User: The target is a SEL1-like repeat protein from Escherichia coli.

Target sequence: MKSLNGAGREKASRACYFIGSQYLSGHGVTQNNDLAVAWFYLAAKLGLPEAIEYISGIEKQFSAEMLKPARIEANRINAKHYLVQIPFPELLAESEAEVVVKGAK

Starting antibody Fv, with the heavy chain (HC) and light chain (LC) each numbered sequentially: VH: EVQLVQSGAEVKKPGESLNISCKASGYDFEDASIAWVRQLPGKGLEWMGIIDPLFSFPRYSPSFQGQVTISADKSISTAYLQWRSLKASDSAVYYCARKQFKSADLDLWGRGTLVTVSS VL: QSVLTQPPSVSGAPGQRVTISCAGSSSNIGGSLNVYWYQQLPGTAPKLLIYGNDKRPSGVPDRFSGSKSGTSASLAITGLQAEDEADYYCQSRDLSGPIIAVFGTGTKVTVL

Predicted complex (target, then binder):
């Protein structure tokens, strides 16, 4: 991550974690596990220890296949908000295929 | 000095409201979360909930959701724990504790507020 | 509701080693979540003793050590001293439902 200073990155990580918590509980939004985990991935990539622990635990409990939709969503959220380097570069094509399959060429 | 100063002991009757406070000093209130922990007489510690002072929205353990309100006022570096209507079963010591975002530990504790609810 | 189970009490003579177990599950300790330990001296607020499974904050003697394996954690106190007589609580987070953190049931350490 470049351009975010320490304080800005910290606050962004806390905001991501807050949003993920809302999707996890369904408070204020329609409950959605994939979006919750996607936001927690972004919080973890931004360095929030609470999110890093949560993601580590989820990755032990669920297979990569089960977590793939959340990782795709993390790429899509990041494309809108530019929070980190591309979170899951190996899934970039799939993340873009649902949005840019026709291309903006 | 880095500390959390809690409001004094309370003696209340069932049905009364209560607001207890936890004032932070010696550090930037926005740099950490405040958790609330209950200890029933002769019992262990129970996690009640937590608030990140950047957000007005607290998170609760399930058994406390709807039972209390956690809030914070950044302008005076203070977190609150509130009841609309106390029950005798609310008699306990209530601690606030600082949860650091970097290590997720409760590294700083208030001295506790004793709440006694009896008819 | 998830809980971390600790023995209600352990005891030892001065100089001895005692251990306190903290039995969890795959949704907390077994889920790679960190374990924290807190000491509560009689009549006082809890105090952080161990964080990140095995790390001591400044001022905590090295006779206190933490470890974690599988779904369980352990706190060891070597060279037991009279001032170690207190209640000890483990803590971890829990992935099952909205509970953000969970404390253990607590262990009273008695120095004989």
């Amino acid at each position: 991550m470049k351009s975010l200073n320490g304080a800005g990155r910290e606050k962004a990580s806390r905001a991501c974690y807050f949003i993920g918590s809302q999707y996890l509980s369904g408070h204020g939004v329609t409950q959605n596990n994939d979006l919750a985990v996607a936001w927690f991935y972004l919080a973890a990539k931004l360095g929030l220890p609470e999110a890093i622990e949560y993601i580590s635990g989820i990755e032990k409990q669920f297979s990569a296949e089960m977590l793939k939709p959340a990782r795709i969503e993390a790429n899509r959220i990041n494309a809108k908000h530019y929070l980190v380097q591309i979170p899951f570069p190996e899934l970039l094509a799939e993340s873009e295929a649902e949005v840019v399959v026709k291309g903006a060429k | 000095e880095v500390q959390l100063v809690q409001s004094g002991a309370e003696v209340k009757k069932p049905g009364e409201s209560l607001n207890i406070s936890c004032k932070a000093s010696g550090y930037d209130f926005e740099d950490a979360s405040i958790a609330w922990v209950r200890q029933l007489p002769g019992k262990g510690l129970e996690w009640m909930g937590i608030i990140d002072p950047l957000f007005s929205f607290p998170r609760y353990s399930p058994s406390f959701q709807g039972q209390v309100t956690i809030s914070a006022d950044k302008s005076i570096s203070t977190a609150y724990l509130q009841w609309r209507s106390l029950k005798a079963s609310d008699s306990a010591v209530y601690y606030c504790a600082r949860k650091q975002f970097k290590s997720a530990d409760l590294d700083l504790w208030g001295r506790g507020t004793l709440v006694t609810v009896s008819s | 509701q998830s809980v971390l189970t600790q023995p209600p009490s352990v005891s030892g003579a001065p100089g001895q080693r005692v251990t306190i177990s903290c039995a969890g599950s795959s949704s907390n300790i077994g889920g790679s979540l960190n374990v924290y330990w807190y000491q509560q001296l009689p009549g006082t607020a809890p105090k952080l003793l161990i964080y990140g499974n095995d790390k001591r904050p400044s001022g905590v003697p090295d006779r206190f050590s933490g470890s974690k394996s599988g779904t369980s954690a352990s706190l060891a106190i070597t060279g037991l001293q009279a001032e170690d007589e207190a209640d000890y609580y483990c803590q971890s987070r829990d992935l099952s439902g909205p509970i953000i953190a969970v404390f253990g049931t607590g262990t009273k350490v008695t120095v004989l």

Advisor: Every structure and outcome here reflects how a prediction model sees the interface, and none is a laboratory measurement.

User: What does LC S32G/R93K do? S32 rests against target S56 and K60. R93 hydrogen-bonds to target Y17 and the backbone of E50, and also lies against E50.

Advisor: The mutant ranks about level with the starting design, which remains the template. G32 only grazes K60, while K93 lies along E50 and forms a salt bridge with it. That charge pair may offset the lost hydrogen bonds.

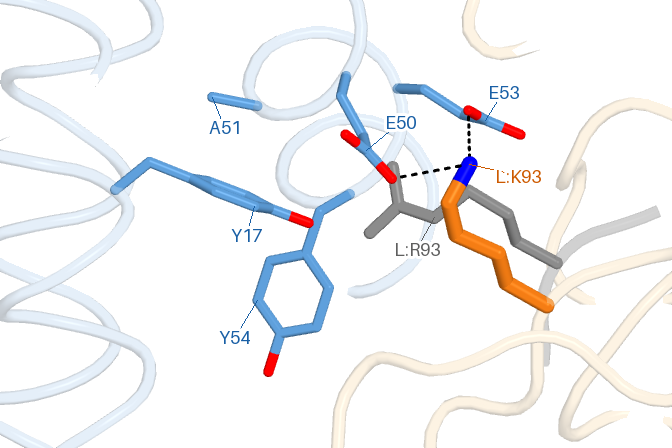
LC R93K near target Y17, E50 and E53, with the old side chain gray, the new one orange and target residues blue. Here and below, any dashes link polar atoms that lie close in one sampled model; some don't hold up in repeat predictions, and the text doesn't count them.

User: What about HC D52W with LC L95I? D52 forms a salt bridge with target R14, and L95 sits against target Y54 and G57.

Advisor: The calculation strongly disfavors the pair and finds no reliable binding pose. Replacing a small acid with a bulky, uncharged ring plausibly disrupts the R14 site, but the isoleucine could contribute too.

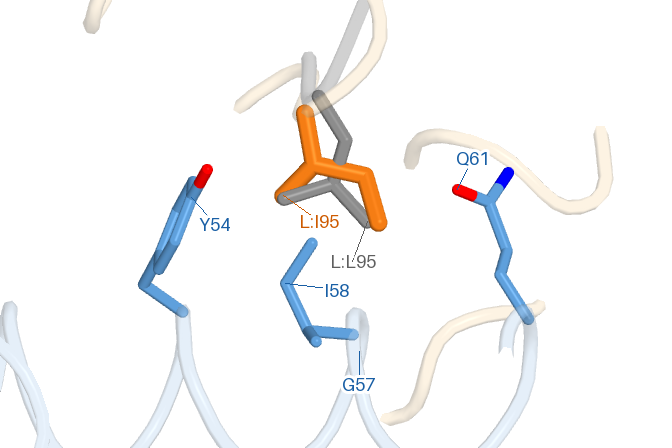
LC L95I beside target Y54, G57, I58 and Q61.

User: And LC R93K alone, changing the arginine that contacts target Y17 and E50?

Advisor: It makes no real difference by the score. Lysine again trades the hydrogen bonds for a salt bridge with E50, so either positive side chain seems adequate in this template.

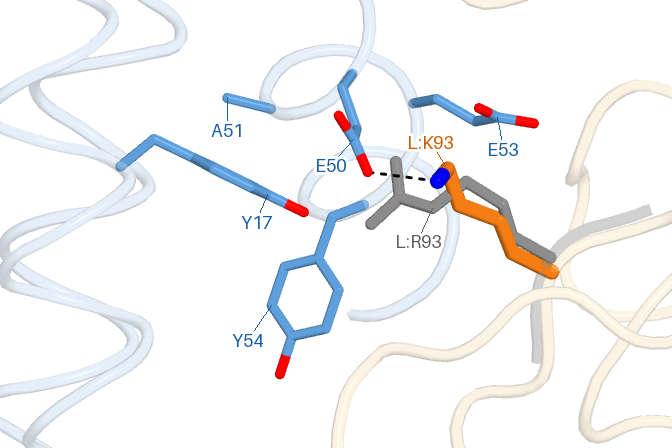
LC R93K among target Y17, E50, E53 and Y54.

User: HC L54 lies against target K11 and R14. How does HC L54D fare with LC L95G, at the leucine touching target Y54 and G57?

Advisor: This mutant ranks far worse, and its placement on the target is uncertain. Two hydrophobic side chains disappear together, probably costing buried surface in both patches, though their shares cannot be separated.

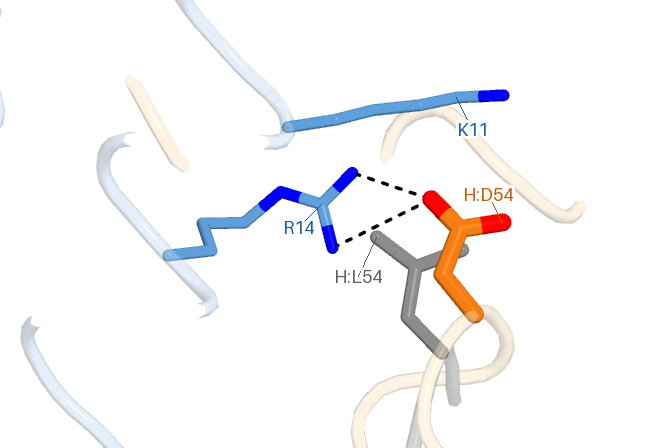
HC L54D next to target K11 and R14.

User: What happens with HC D31Y/F101N? D31 sits near the like charge of target E10, and F101 touches target L48.

Advisor: The pair is predicted to impair binding. Y31 settles against E10, and N101 hydrogen-bonds to E10 and touches R14. LC L95 and P98 also gain contacts. Losing the phenylalanine's nonpolar surface may outweigh all this, although neither mutation is isolated.

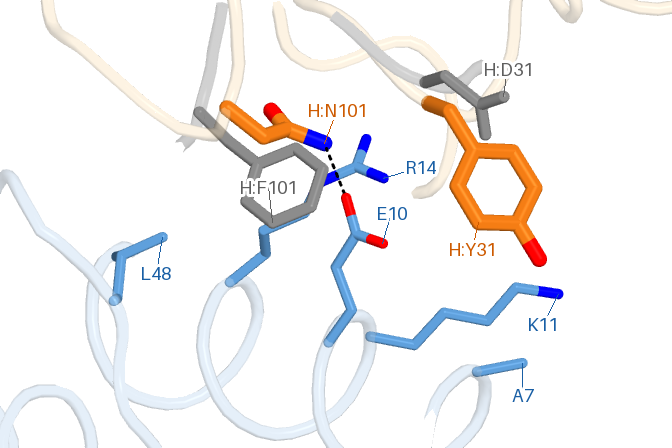
HC D31Y/F101N with target E10, K11, R14 and L48.

User: LC G31 makes a backbone-to-backbone hydrogen bond with target G57. What does G31N do?

Advisor: The ranking is essentially unchanged, so the template stays. Asparagine rests against G57 in place of that bond, apparently an even exchange.

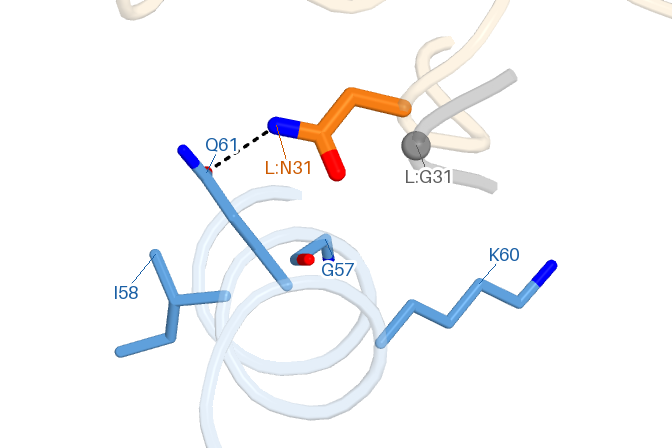
LC G31N near target G57, K60 and Q61.

User: How about LC R93Y, putting a ring where arginine meets target Y17 and E50?

Advisor: It is inferior by the score. Tyrosine only brushes target E50 and E53. Since lysine is tolerated here, these neighboring acids probably call for a flexible, positive side chain.

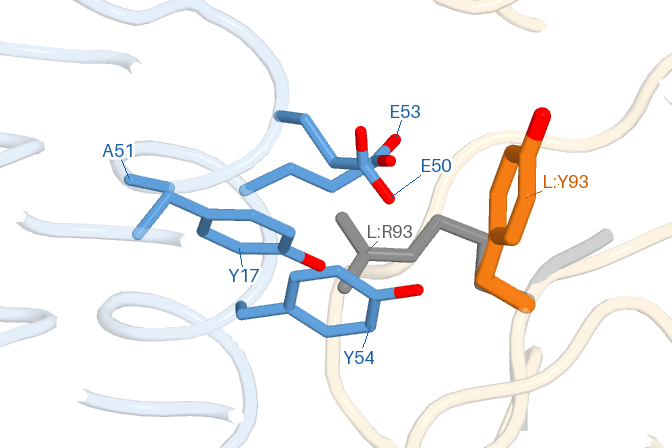
LC R93Y with target Y17, E50 and E53.

User: HC A104, in CDR-H3, has no consistent contact with the target. What comes of A104L?

Advisor: It is predicted to bind better and becomes the template. Leucine reaches target P49 and E50, likely covering surface that alanine is too short to reach. The gain comes even though HC F101 leaves target L48 and LC N34 no longer nestles against target E53.

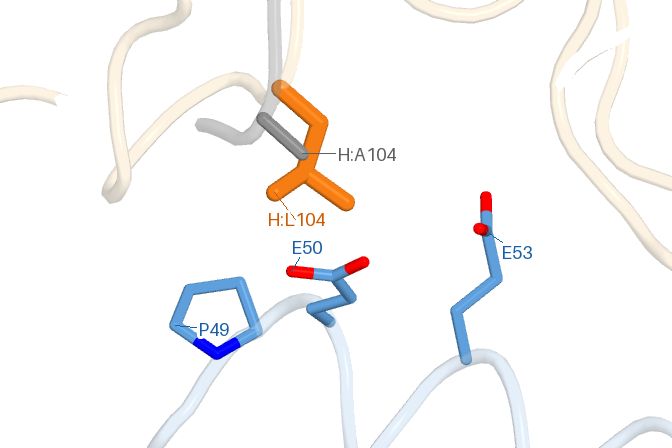
HC A104L beside target P49, E50 and E53.

User: On this template, what does HC L54I do to the leucine lying against target K11 and R14?

Advisor: The mutant ranks worse. Isoleucine touches the same two residues, so the contacts do not explain the drop. Branching closer to the backbone may fit less comfortably.

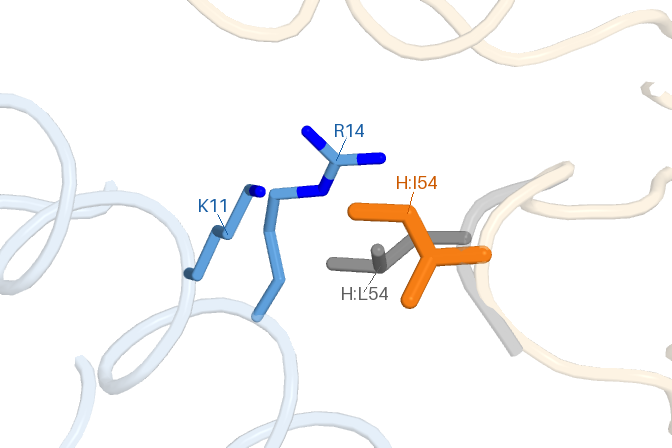
HC L54I against target K11 and R14.

User: And HC D52K/F55L? D52 pairs with target R14, while F55 lies against R14 and A15.

Advisor: The pair is predicted to bind far worse, with no dependable pose. Lysine would put a positive charge beside R14, and leucine removes an aromatic face. As with D52W, losing the salt bridge is a plausible cause, but a second mutation clouds the reading.

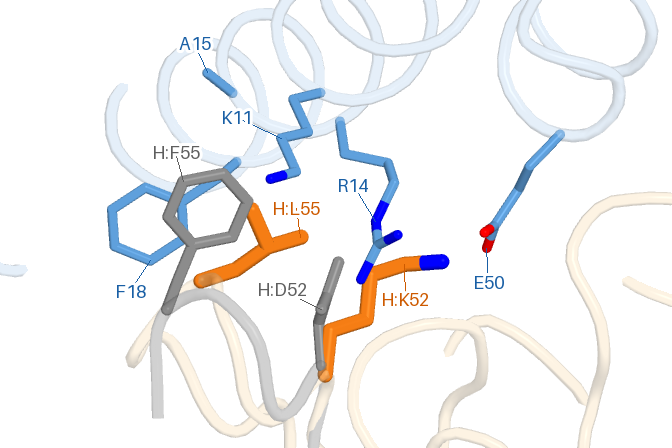
HC D52K/F55L laid onto the template's pose, with target K11, R14, A15 and F18.

User: What about HC E30Q with LC N34D? E30 has a backbone hydrogen bond to target R14, and N34 bonds to target E53 through both backbone and side chain.

Advisor: The calculation disfavors this mutant. Both backbone bonds survive, and HC F101 regains target L48, but D34 loses the side-chain bond and brings a negative charge close to E53. Repulsion is the likeliest explanation, though removing the charge of E30 could also matter.

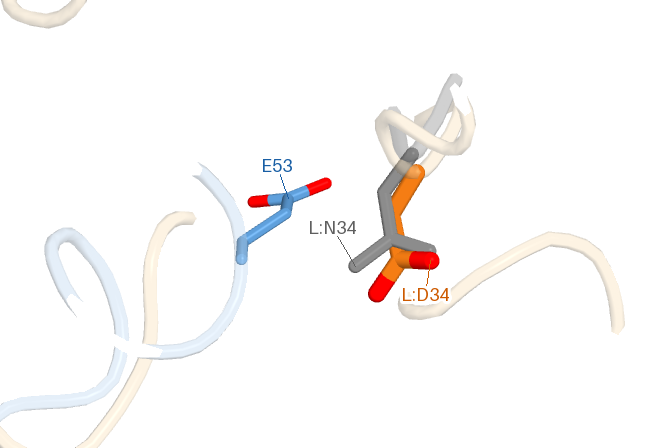
LC N34D beside target E53.

User: In the current template, LC R93 contacts target Y17 and E50 and also forms a salt bridge with E53. How does R93K fare here?

Advisor: This time it ranks worse. Lysine pairs with E50 but keeps neither the Y17 bond nor the E53 bridge. LC N34 also loses a hydrogen bond to E53, while HC F101 recovers target L48. Arginine's broad charged tip seems harder to replace once it engages both acids.

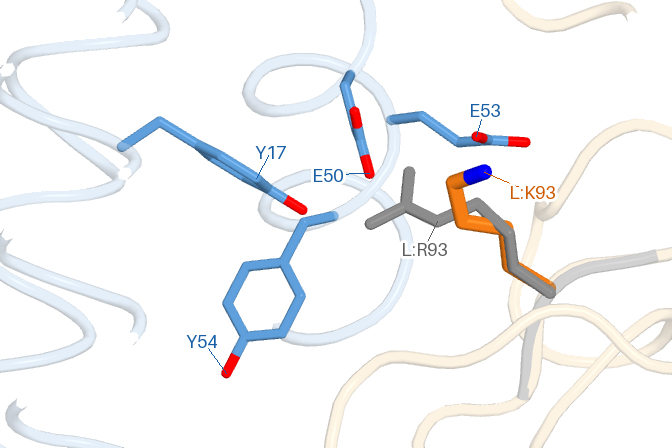
LC R93K with target Y17, E50, E53 and Y54.

User: HC F101 now rests on target R14. What does F101K do?

Advisor: It is far inferior by the score, and no convincing pose emerges. Lysine removes the ring and would bring like charge toward R14, either of which could unsettle the site.

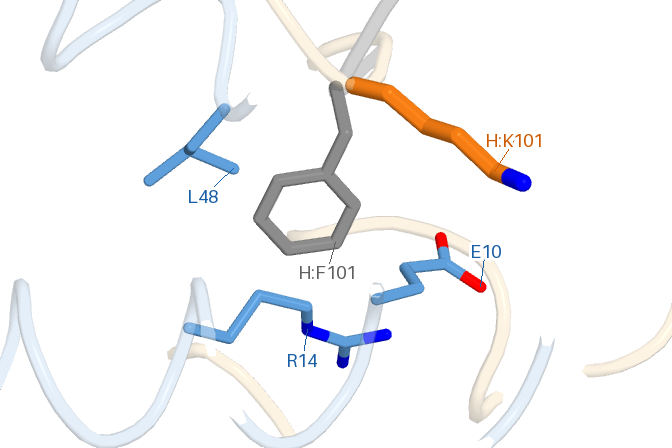
HC F101K laid onto the template's pose, near target E10, R14 and L48.

User: What about HC L104Y with LC G31A? L104 covers target P49 and E50, and G31 now just skims target G57 and K60.

Advisor: The calculation favors the pair, which carries forward as the template. Y104 lies against E50, while A31 still only skims G57 and K60. HC R59 gives up its salt bridge with E50, instead touching target F18 and Q22 and hydrogen-bonding to S21. The ring or this rearrangement may help, but neither mutation can be credited alone.

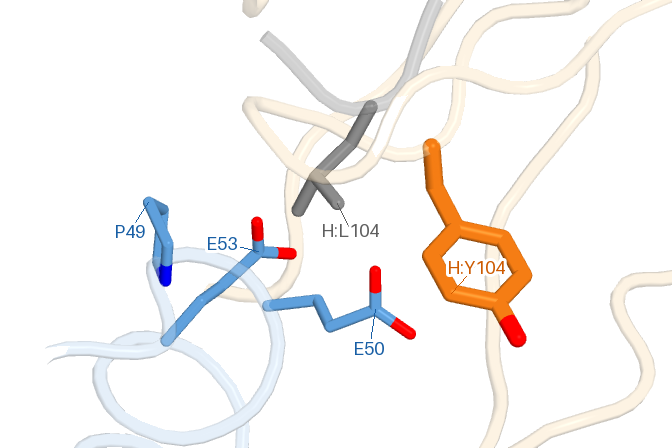
HC L104Y beside target P49, E50 and E53.

User: LC A31 has only that glancing contact with target G57 and K60. How does A31Y do?

Advisor: It is predicted to impair binding severely, leaving no trustworthy pose. Glycine, alanine and asparagine have all been tolerated, so tyrosine is probably too bulky this close to the target helix.

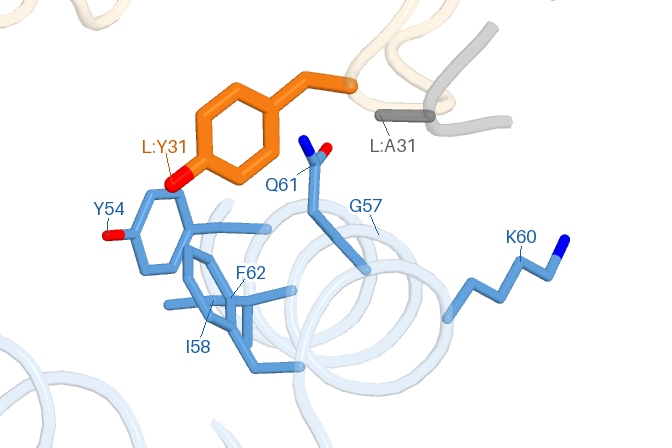
LC A31Y near target G57, I58, K60 and Q61.

User: In this template HC F101 touches both target R14 and L48. What does F101Q do?

Advisor: The mutant ranks far worse. Glutamine keeps the R14 contact but not L48, and HC R59 loses target F18, S21 and Q22. Because glutamine is neutral, repulsion alone cannot account for the losses at this position. Together with the asparagine and lysine mutants, it suggests that the nonpolar ring matters.

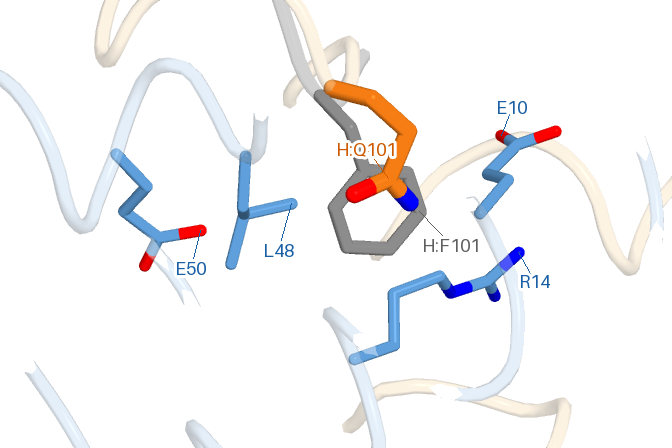
HC F101Q with target E10, R14 and L48.

User: And HC L54E, placing an acid where leucine lies against target K11 and R14?

Advisor: It is strongly disfavored by the calculation, even though glutamate touches K11 and forms salt bridges with both residues. HC R59 loses target S21 and Q22, and HC F101 loses L48. New contacts from R59 to target Y17 and from LC S32 to K60 do not compensate. Given the aspartate and isoleucine mutants, leucine's shape against the nonpolar stems of K11 and R14 seems more valuable than pairing with their charges.

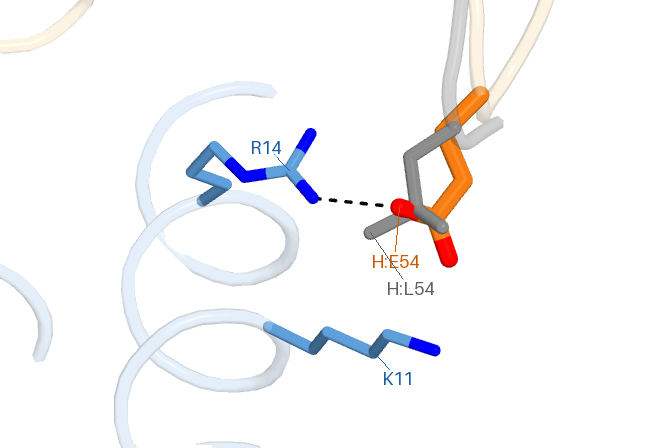
HC L54E beside target K11 and R14.

User: Which design comes out best overall?

Advisor: The one carrying HC A104Y, reached by way of leucine, and LC G31A. It ranks far better than the start and has a confidently predicted interface.

Its sequence is: VH: EVQLVQSGAEVKKPGESLNISCKASGYDFEDASIAWVRQLPGKGLEWMGIIDPLFSFPRYSPSFQGQVTISADKSISTAYLQWRSLKASDSAVYYCARKQFKSYDLDLWGRGTLVTVSS VL: QSVLTQPPSVSGAPGQRVTISCAGSSSNIGASLNVYWYQQLPGTAPKLLIYGNDKRPSGVPDRFSGSKSGTSASLAITGLQAEDEADYYCQSRDLSGPIIAVFGTGTKVTVL

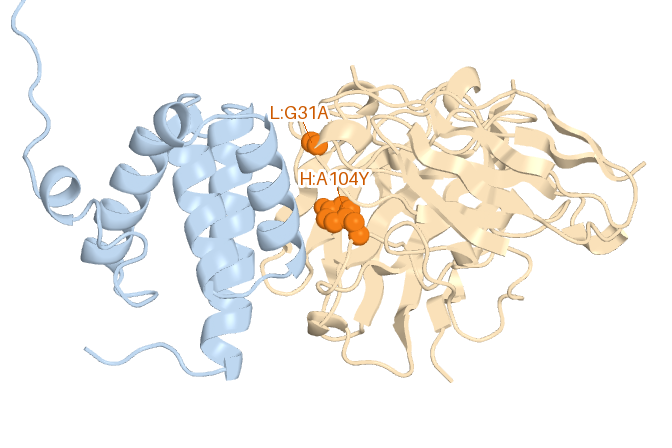
The final complex, with the target pale blue, the binder pale orange and side chains that differ from the start as orange spheres.

User: What does this target want from a binder?

Advisor: Around target K11, R14, A15 and F18, the predictions favor mostly nonpolar cover from HC L54, F55 and F57, with HC F101 spanning R14 and L48. HC D52 supplies the countercharge to R14, although it is never changed alone.

At target E50 and E53, they favor a large hydrophobic or aromatic residue at HC 104, arginine at LC 93 and a neutral hydrogen-bonding residue at LC 34, with HC K99 also pairing with E50. LC L95, P98 and I99 cover the neighboring surface around target Y17, L24, F40 and Y54, while HC R59 bonds to S21.

The changes to avoid, by these predictions, are acids or isoleucine at HC 54, polar replacements for HC F101, tyrosine at LC 31 or 93, and probably an acid at LC 34 or the loss of the one at HC 52.